Tuning a nanobody against Cas2

The nanobody covers a patch of the CRISPR-associated endonuclease Cas2 from Burkholderiales where one face of a helix meets neighbouring strands and loops. The patch mixes aromatic and aliphatic side chains with charged ones.

Target sequence: MALYFLSYDVRKANNYEELYSELEKFKAVNVLESVWSFERNHTTAAELREHFKRFVKPNDGMLVIKATEWASQSLDGKPPTPASWA

Starting nanobody: EVQLVESGGGLVQPGGSLRLSCAASGYTGRPLISGWYRQAPGKGREFVAAIIHGNLTDYADSVKGRFTISRDNSKNTVYLQMNSLRAEDTAVYYCAAKIQSGRLTTYWGQGTQVTVSS

Predicted structure:
Amino acid sequence: MALYFLSYDVRKANNYEELYSELEKFKAVNVLESVWSFERNHTTAAELREHFKRFVKPNDGMLVIKATEWASQSLDGKPPTPASWA
Amino acid sequence: EVQLVESGGGLVQPGGSLRLSCAASGYTGRPLISGWYRQAPGKGREFVAAIIHGNLTDYADSVKGRFTISRDNSKNTVYLQMNSLRAEDTAVYYCAAKIQSGRLTTYWGQGTQVTVSS
Repeated sequence: MALYFLSYDVRKANNYEELYSELEKFKAVNVLESVWSFERNHTTAAELREHFKRFVKPNDGMLVIKATEWASQSLDGKPPTPASWA
Repeated sequence: EVQLVESGGGLVQPGGSLRLSCAASGYTGRPLISGWYRQAPGKGREFVAAIIHGNLTDYADSVKGRFTISRDNSKNTVYLQMNSLRAEDTAVYYCAAKIQSGRLTTYWGQGTQVTVSS
């Protein structure tokens, strides 16, 4: 399992119900206002960005990061910790 | 337990204004979505307005320019300012909040009646 962060910068509300439903299928945690984290096998940041882009407009921002380390202050939710990081 | 309680409904003349409030208790975070829905007699529940995590707002076309959703995080309360009210705005208004507490769950208030009548 690898740890990913998905961040987006949306200007207008659109497809949020569909976006949140898809993130729930990934068991994603809402880490900050527009930042989500989840674990996934057998994929890449590019594949994940391609998958999620249909939930935003073409001029919205989207960033997917495969993480090797993170640190935080005052999160809305805590990212999952991959078992392989122990 | 999460509870949502609406207030501010009532009887108003066409062209008048009302401000609805939705006070939340049983959690202290920020919902992913806070919103208002309405149901007129004999009709299904329809979307009115939402405020989304990150302060984005969305409105049904029928209320754009007349209704404004806002949030006061210090009071854990969401408001719907309704101006230029029309007879077709008559409905029971429900607040809703989508909250992640493990799973994503939508909580609903009990509703408040808004009646627009000459």

Residues are numbered sequentially along each chain, with no antibody numbering scheme. All structures and binding outcomes here are computed, and none has been tested experimentally. Each trial makes substitutions in the incumbent, the best nanobody so far.

Trial 1. What do I52M, D58N and Q100W do? In CDR2, I52 rests against target Y16 and D58 against A13, while Q100 in CDR3 hydrogen-bonds to the backbone of target A28 and N30. Prediction: the modelled interface improves, and this variant becomes the incumbent. W100 keeps the A28 bond and lies against target Y20, L23, E24, N30 and W36. M52 adds target A13, N58 only grazes it, and binder R103 gains a salt bridge to target E24. The broad indole ring plausibly suits this largely hydrophobic patch, though its contribution is not isolated.

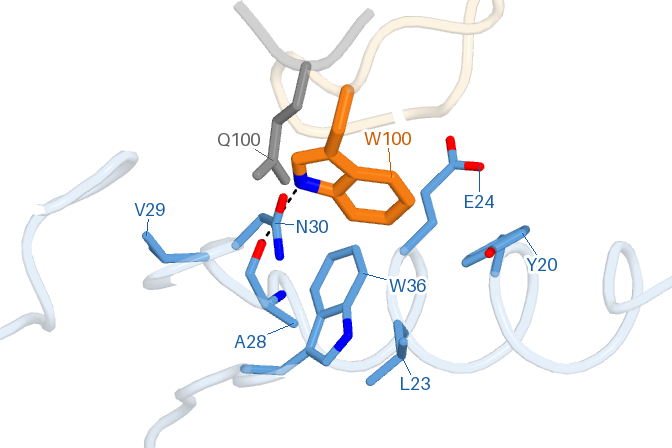
Q100W beside target Y20, L23, E24 and W36, with the old side chain gray, the new one orange and target residues blue. Only one of the repeated predictions is pictured each time, with dashes for its possible hydrogen bonds; the text follows the consensus of the predictions, so the two can differ.

Trial 2. How does the incumbent respond to L32I, I33E and G54R? In CDR1, L32 touches target Y20 and W36, and I33 brushes Y20. The backbone of G54 in CDR2 hydrogen-bonds to target E33. Prediction: binding is essentially unchanged, so the incumbent stays. I32 keeps leucine's partners, binder E33 finds no lasting contact, and R54 adds a salt bridge to target D9. Binder L56 loses target K12 and A13, which may offset that gain.

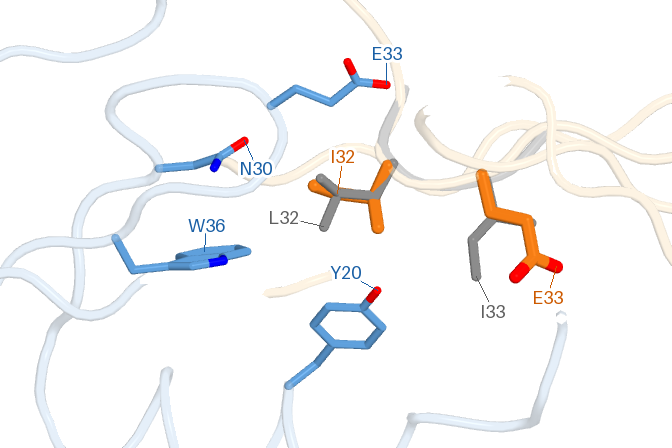
L32I and I33E near target Y20, N30, E33 and W36.

Trial 3. What about L32Q, I33Q and G54S? Again, L32 meets target Y20 and W36, I33 skims Y20, and G54 bonds to target E33. Prediction: the modelled interface deteriorates sharply. The variant cannot be placed reliably, so its contacts are unknown. Since positions 33 and 54 have already accepted polar residues, the likeliest cost is a polar amide at 32 facing aromatic rings.

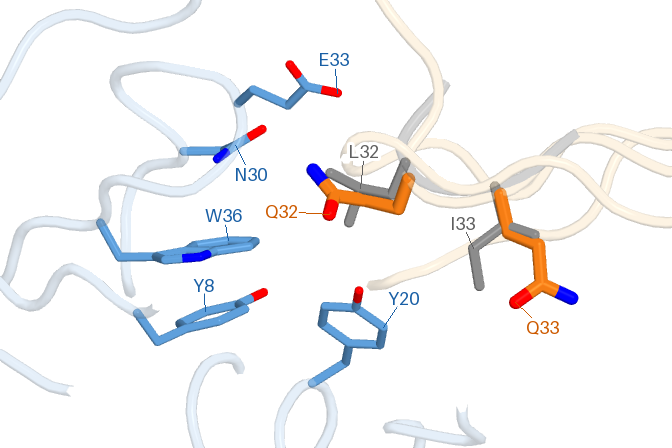
L32Q and I33Q, overlaid on the earlier pose, near target Y20 and W36.

Trial 4. Where do M52F, G54K and K98L lead? M52 touches target A13 and Y16, G54 has its backbone bond to target E33, and K98 in CDR3 forms a salt bridge with target E17. Prediction: binding weakens greatly, and no dependable pose emerges. Leucine cannot pair with E17, and a rigid phenyl ring may fit poorly where methionine flexes. Positive charge at 54 is a less likely cause, given that arginine was tolerated.

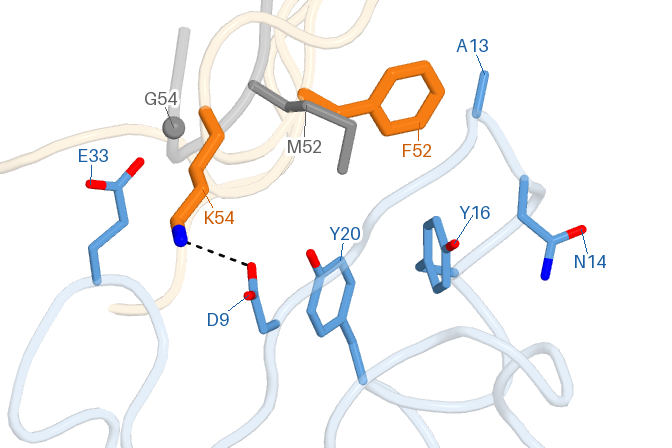
M52F and G54K near target D9, A13, Y16 and E33.

Trial 5. What happens with R30N, G54H and W100F? R30 in CDR1 forms salt bridges with target E33 and D76, G54 bonds to target E33, and W100 covers the patch around target Y20 and W36. Prediction: this set weakens binding severely and leaves the pose uncertain. Asparagine lacks the charge to pair with the acids, while phenylalanine is smaller than tryptophan and has no ring NH to donate. Either loss could matter.

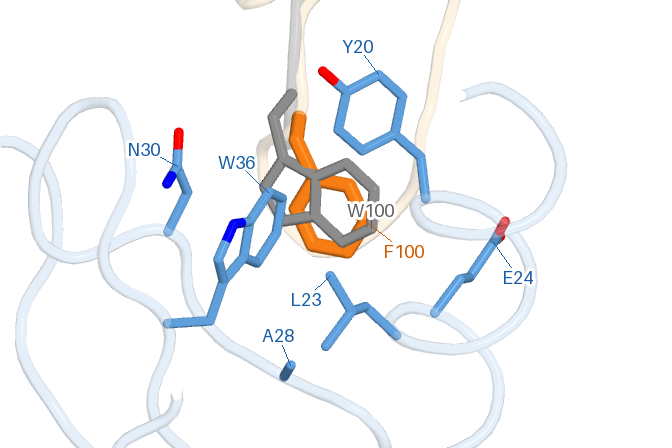
W100F among target Y20, L23, E24 and W36.

Trial 6. How do N58W, G102D and L104F fare? N58 lightly touches target A13. In CDR3, G102 grazes target E24 and L104 sits against Y20. Prediction: the modelled interface deteriorates heavily, with no trustworthy placement. Aspartate could be repelled by E24, and the two larger rings may crowd their surroundings.

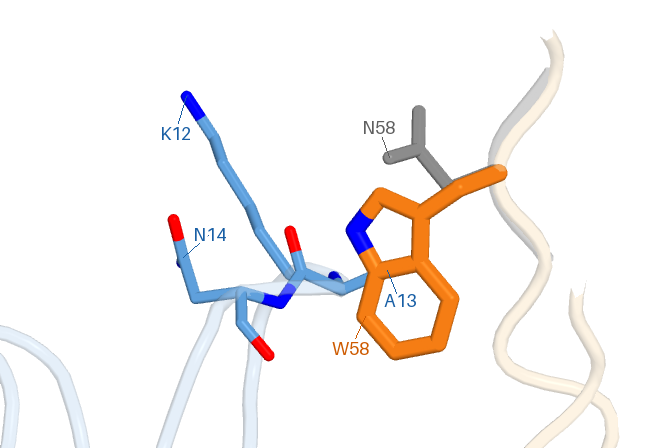
N58W, overlaid on the earlier pose, near target K12, A13 and N14.

Trial 7. What is the effect of G29S, M52L and K98I? G29 in CDR1 has no regular partner, M52 meets target A13 and Y16, and K98 pairs with target E17. Prediction: binding is far weaker, and the pose is unresolved. M52L is chemically mild, so suspicion falls on the removal of the lysine's charge, which this variant shares with trial 4.

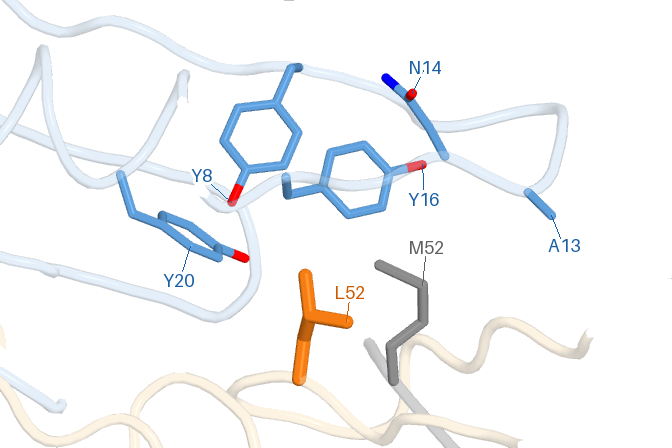
M52L near target A13, Y16 and Y20.

Trial 8. What follows from L32G, L56V and N58R? L32 contacts target Y20 and W36, L56 in CDR2 lies along target V10, K12 and A13, and N58 is at the edge of A13. Prediction: a large deterioration leaves no credible model of the complex. Glycine and valine both remove hydrophobic surface, and arginine may bring positive charge too near target K12.

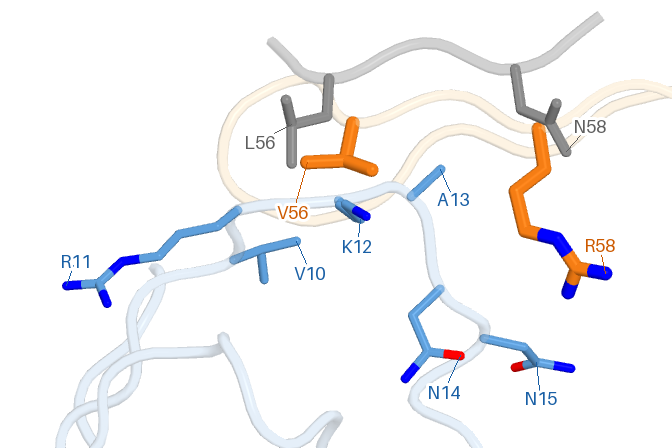
L56V and N58R beside target V10, R11, K12 and A13.

Trial 9. What do R30Y, R103Q and L104F bring? R30 pairs with target E33 and D76, R103 in CDR3 pairs with target E24, and L104 touches target Y20. Prediction: binding weakens drastically, and the nanobody has no well-defined position. Removing two arginines that face acids is a reasonable explanation, although L104F, also present in trial 6, may contribute.

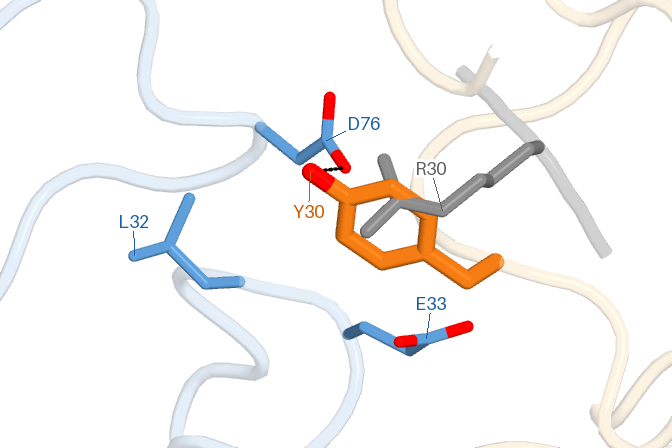
R30Y near target L32, E33 and D76.

Trial 10. What comes of I33E, H53D and G54R? I33 brushes target Y20, H53 in CDR2 touches target Y8, V10 and E33, and the G54 backbone bonds to target E33. Prediction: the combination strengthens binding and becomes the incumbent. D53 hydrogen-bonds to the side chain and backbone of target S34, despite sitting near the like charge of target E33. R54 bridges to target D9 and bonds to the backbone of target Y8 and E33. Binder E33 has no stable partner. Trial 2 also had I33E and G54R, so the difference lies in adding D53, keeping L32, or both. D53 and R54 may work as a pair.

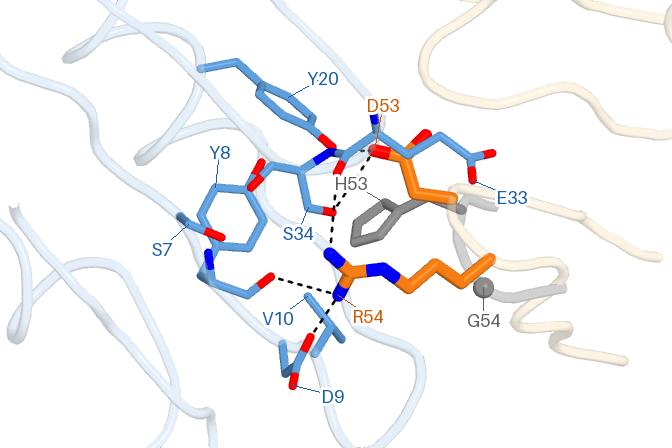
H53D and G54R near target Y8, D9, E33 and S34.

Trial 11. How do G29S, L56F and L104V play out? G29 makes no consistent contact, L56 touches target V10, K12 and A13, and L104 touches target Y20. Prediction: the modelled interface improves, and all three substitutions are carried forward. F56 keeps leucine's partners and adds target R11, V104 still meets Y20, and S29 remains unengaged. Binder E33 now hydrogen-bonds to target Y20, and binder R30 to the backbone of target L32. A flat ring plausibly covers the V10 to A13 loop more fully, but the credit may be shared.

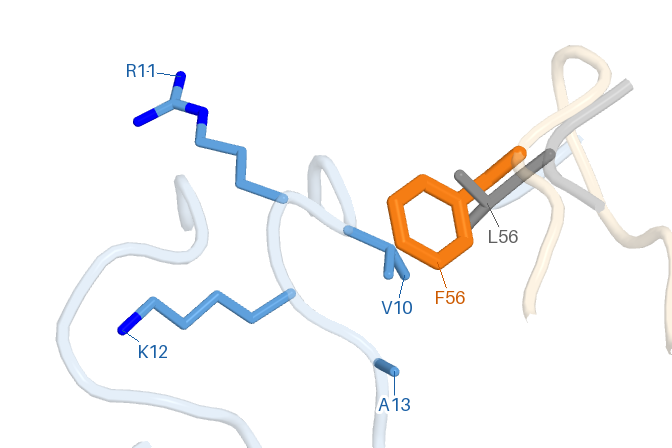
L56F beside target V10, R11, K12 and A13.

Trial 12. What if D53H, F56L and N58D restore three starting residues? D53 bonds to target S34, F56 spans target V10 to A13, and N58 touches A13. Prediction: the modelled interface deteriorates markedly. H53 touches target Y8, V10, E33 and S34 without the S34 hydrogen bonds, L56 reaches only V10, and D58 stays against A13. The bonds from binder R54 to target Y8 and from binder E33 to target Y20 also disappear. A looser CDR2 grip is the likely reason.

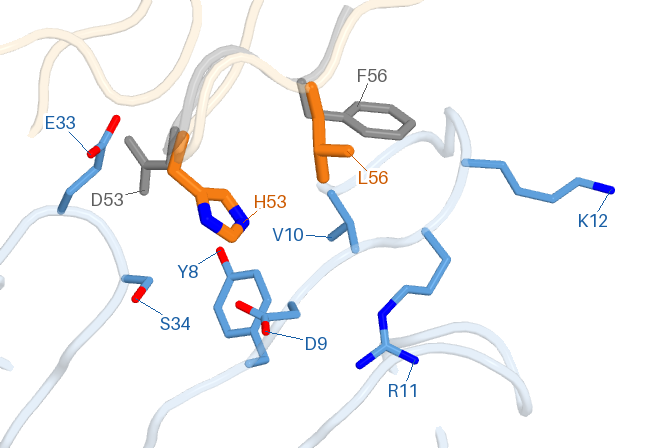
D53H and F56L near target V10, K12, E33 and S34.

Trial 13. What results from F56L, K98L and V104L? F56 covers the target's V10 to A13 loop, K98 pairs with target E17, and V104 contacts target Y20. Prediction: binding weakens substantially, with no reliable pose to inspect. Earlier incumbents carried leucine at both 56 and 104, which points toward losing the E17 salt bridge, probably compounded by the smaller residue at 56.

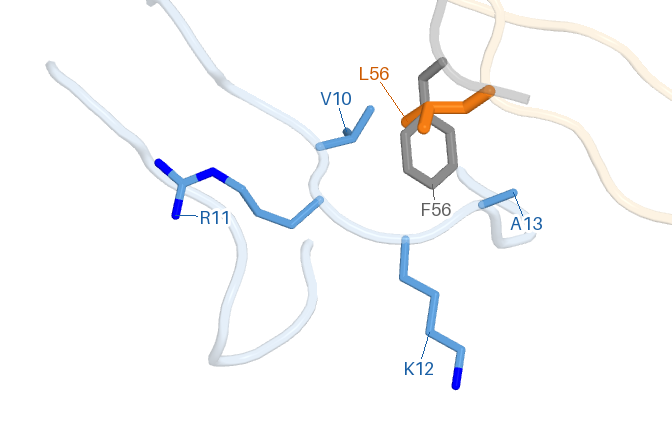
F56L alongside target V10, R11, K12 and A13.

Trial 14. What do R30P, R103M and V104P change? R30 bridges to target D76, touches target E33 and hydrogen-bonds to target N30 and L32. R103 rests against target E24, and V104 against Y20. Prediction: the modelled interface deteriorates so far that the pose is in doubt. Two positive charges leave an acidic surface, and the prolines could distort CDR1 and CDR3.

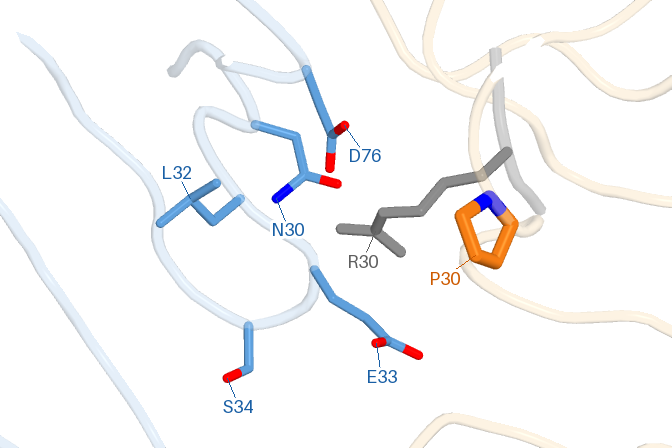
R30P near target N30, L32, E33 and D76.

Trial 15. How does the design take R54G, K98L and W100F? R54 engages target Y8, D9 and E33, K98 pairs with target E17, and W100 contacts target Y20, L23, E24 and W36. Prediction: these substitutions weaken binding by a wide margin, and no placement is convincing. The side chains behind the D9 and E17 salt bridges go while the ring at 100 shrinks, so the costs cannot be separated.

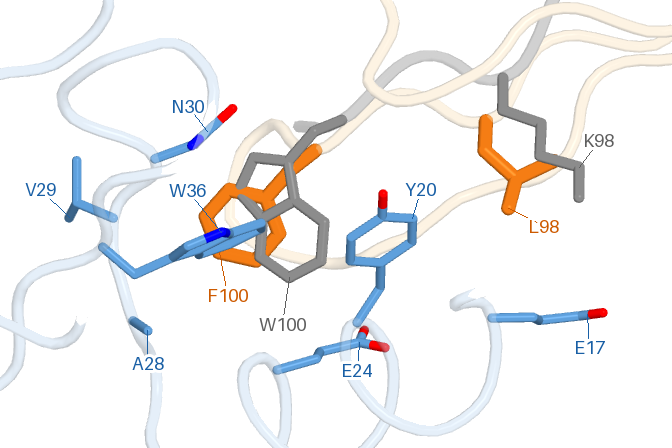
W100F and K98L near target E17, Y20, E24 and W36.

Trial 16. What happens under R30F, F56L and G102Y? R30 ties together target N30, L32, E33 and D76, F56 lies along target V10 to A13, and G102 grazes target E24. Prediction: the modelled interface deteriorates greatly. F30 merely skims target E33, L56 retains only V10, and Y102 gets little hold on E24. Binder D53 also loses its bond to the target S34 backbone. Modest gains elsewhere, including binder M52 against target A13, apparently cannot replace the arginine's network and the loop coverage.

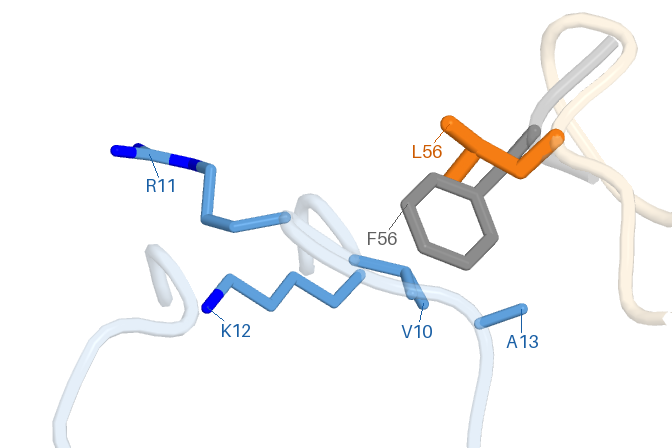
F56L next to target V10, R11, K12 and A13.

Trial 17. What is the outcome of F56E, K98H and R103Y? F56 covers target V10 to A13, K98 bridges to target E17, and R103 touches target E24. Prediction: binding is much weaker and the pose indeterminate. Glutamate might seem a match for target R11 and K12, but it sacrifices the ring's nonpolar surface. Histidine and tyrosine are mostly neutral, and probably poor replacements opposite acids.

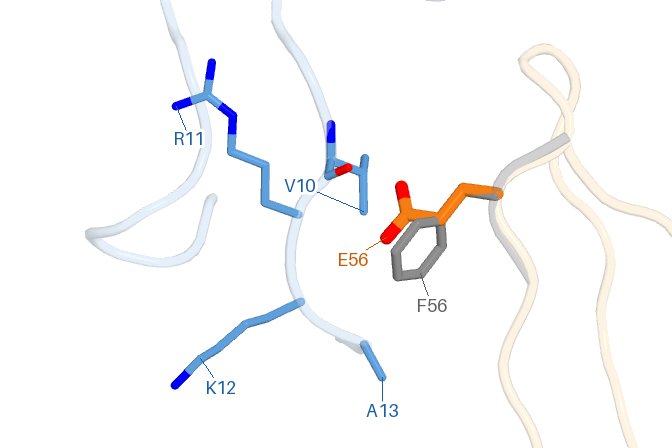
F56E, overlaid on the earlier pose, near target V10, R11, K12 and A13.

Trial 18. What about L32R, F56S and K98R? L32 meets target Y20 and W36, F56 the V10 to A13 loop, and K98 target E17. Prediction: the modelled interface deteriorates steeply, leaving no secure pose. Two hydrophobic contact residues turn polar, which could be explanation enough. K98R keeps the charge, and its own effect remains unknown.

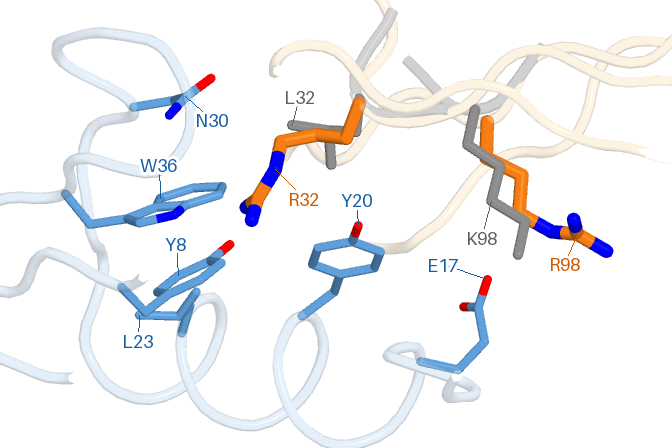
L32R and K98R, overlaid on the earlier pose, near target E17, Y20 and W36.

The best design overall comes from trial 11 and carries G29S, I33E, I52M, H53D, G54R, L56F, D58N, Q100W and L104V. It is predicted to bind far more strongly than the starting nanobody, although confidence in its modelled interface is only moderate.

Final nanobody: EVQLVESGGGLVQPGGSLRLSCAASGYTSRPLESGWYRQAPGKGREFVAAIMDRNFTNYADSVKGRFTISRDNSKNTVYLQMNSLRAEDTAVYYCAAKIWSGRVTTYWGQGTQVTVSS

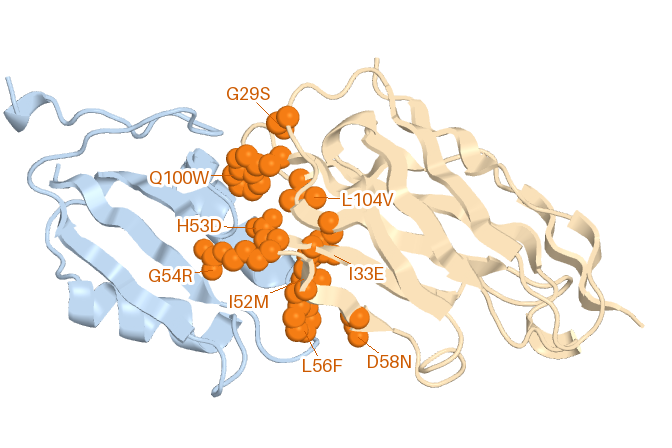
The final complex, with the target pale blue, the binder pale orange and side chains that differ from the start as orange spheres.

So what does this target want? The predictions favor hydrophobic cover in two places. Around target Y20, L23 and W36, that means tryptophan at binder position 100 and aliphatic residues at 32 and 104. Along the target's V10 to A13 loop, it means phenylalanine at 56.

They also favor positive side chains opposite the target's acids: R30 at D76, R54 at D9, K98 at E17, R103 beside E24, and framework R71 at target E33. Hydrogen bonds complete the fit, from binder D53 to target S34 and from binder E33 to target Y20.

The models argue against removing the charge at binder positions 30, 98 or 103, making 32 polar or tiny, and shrinking the rings at 56 or 100. Because every trial changes several residues together, these preferences are inferences from combinations, best supported where the same pattern recurs.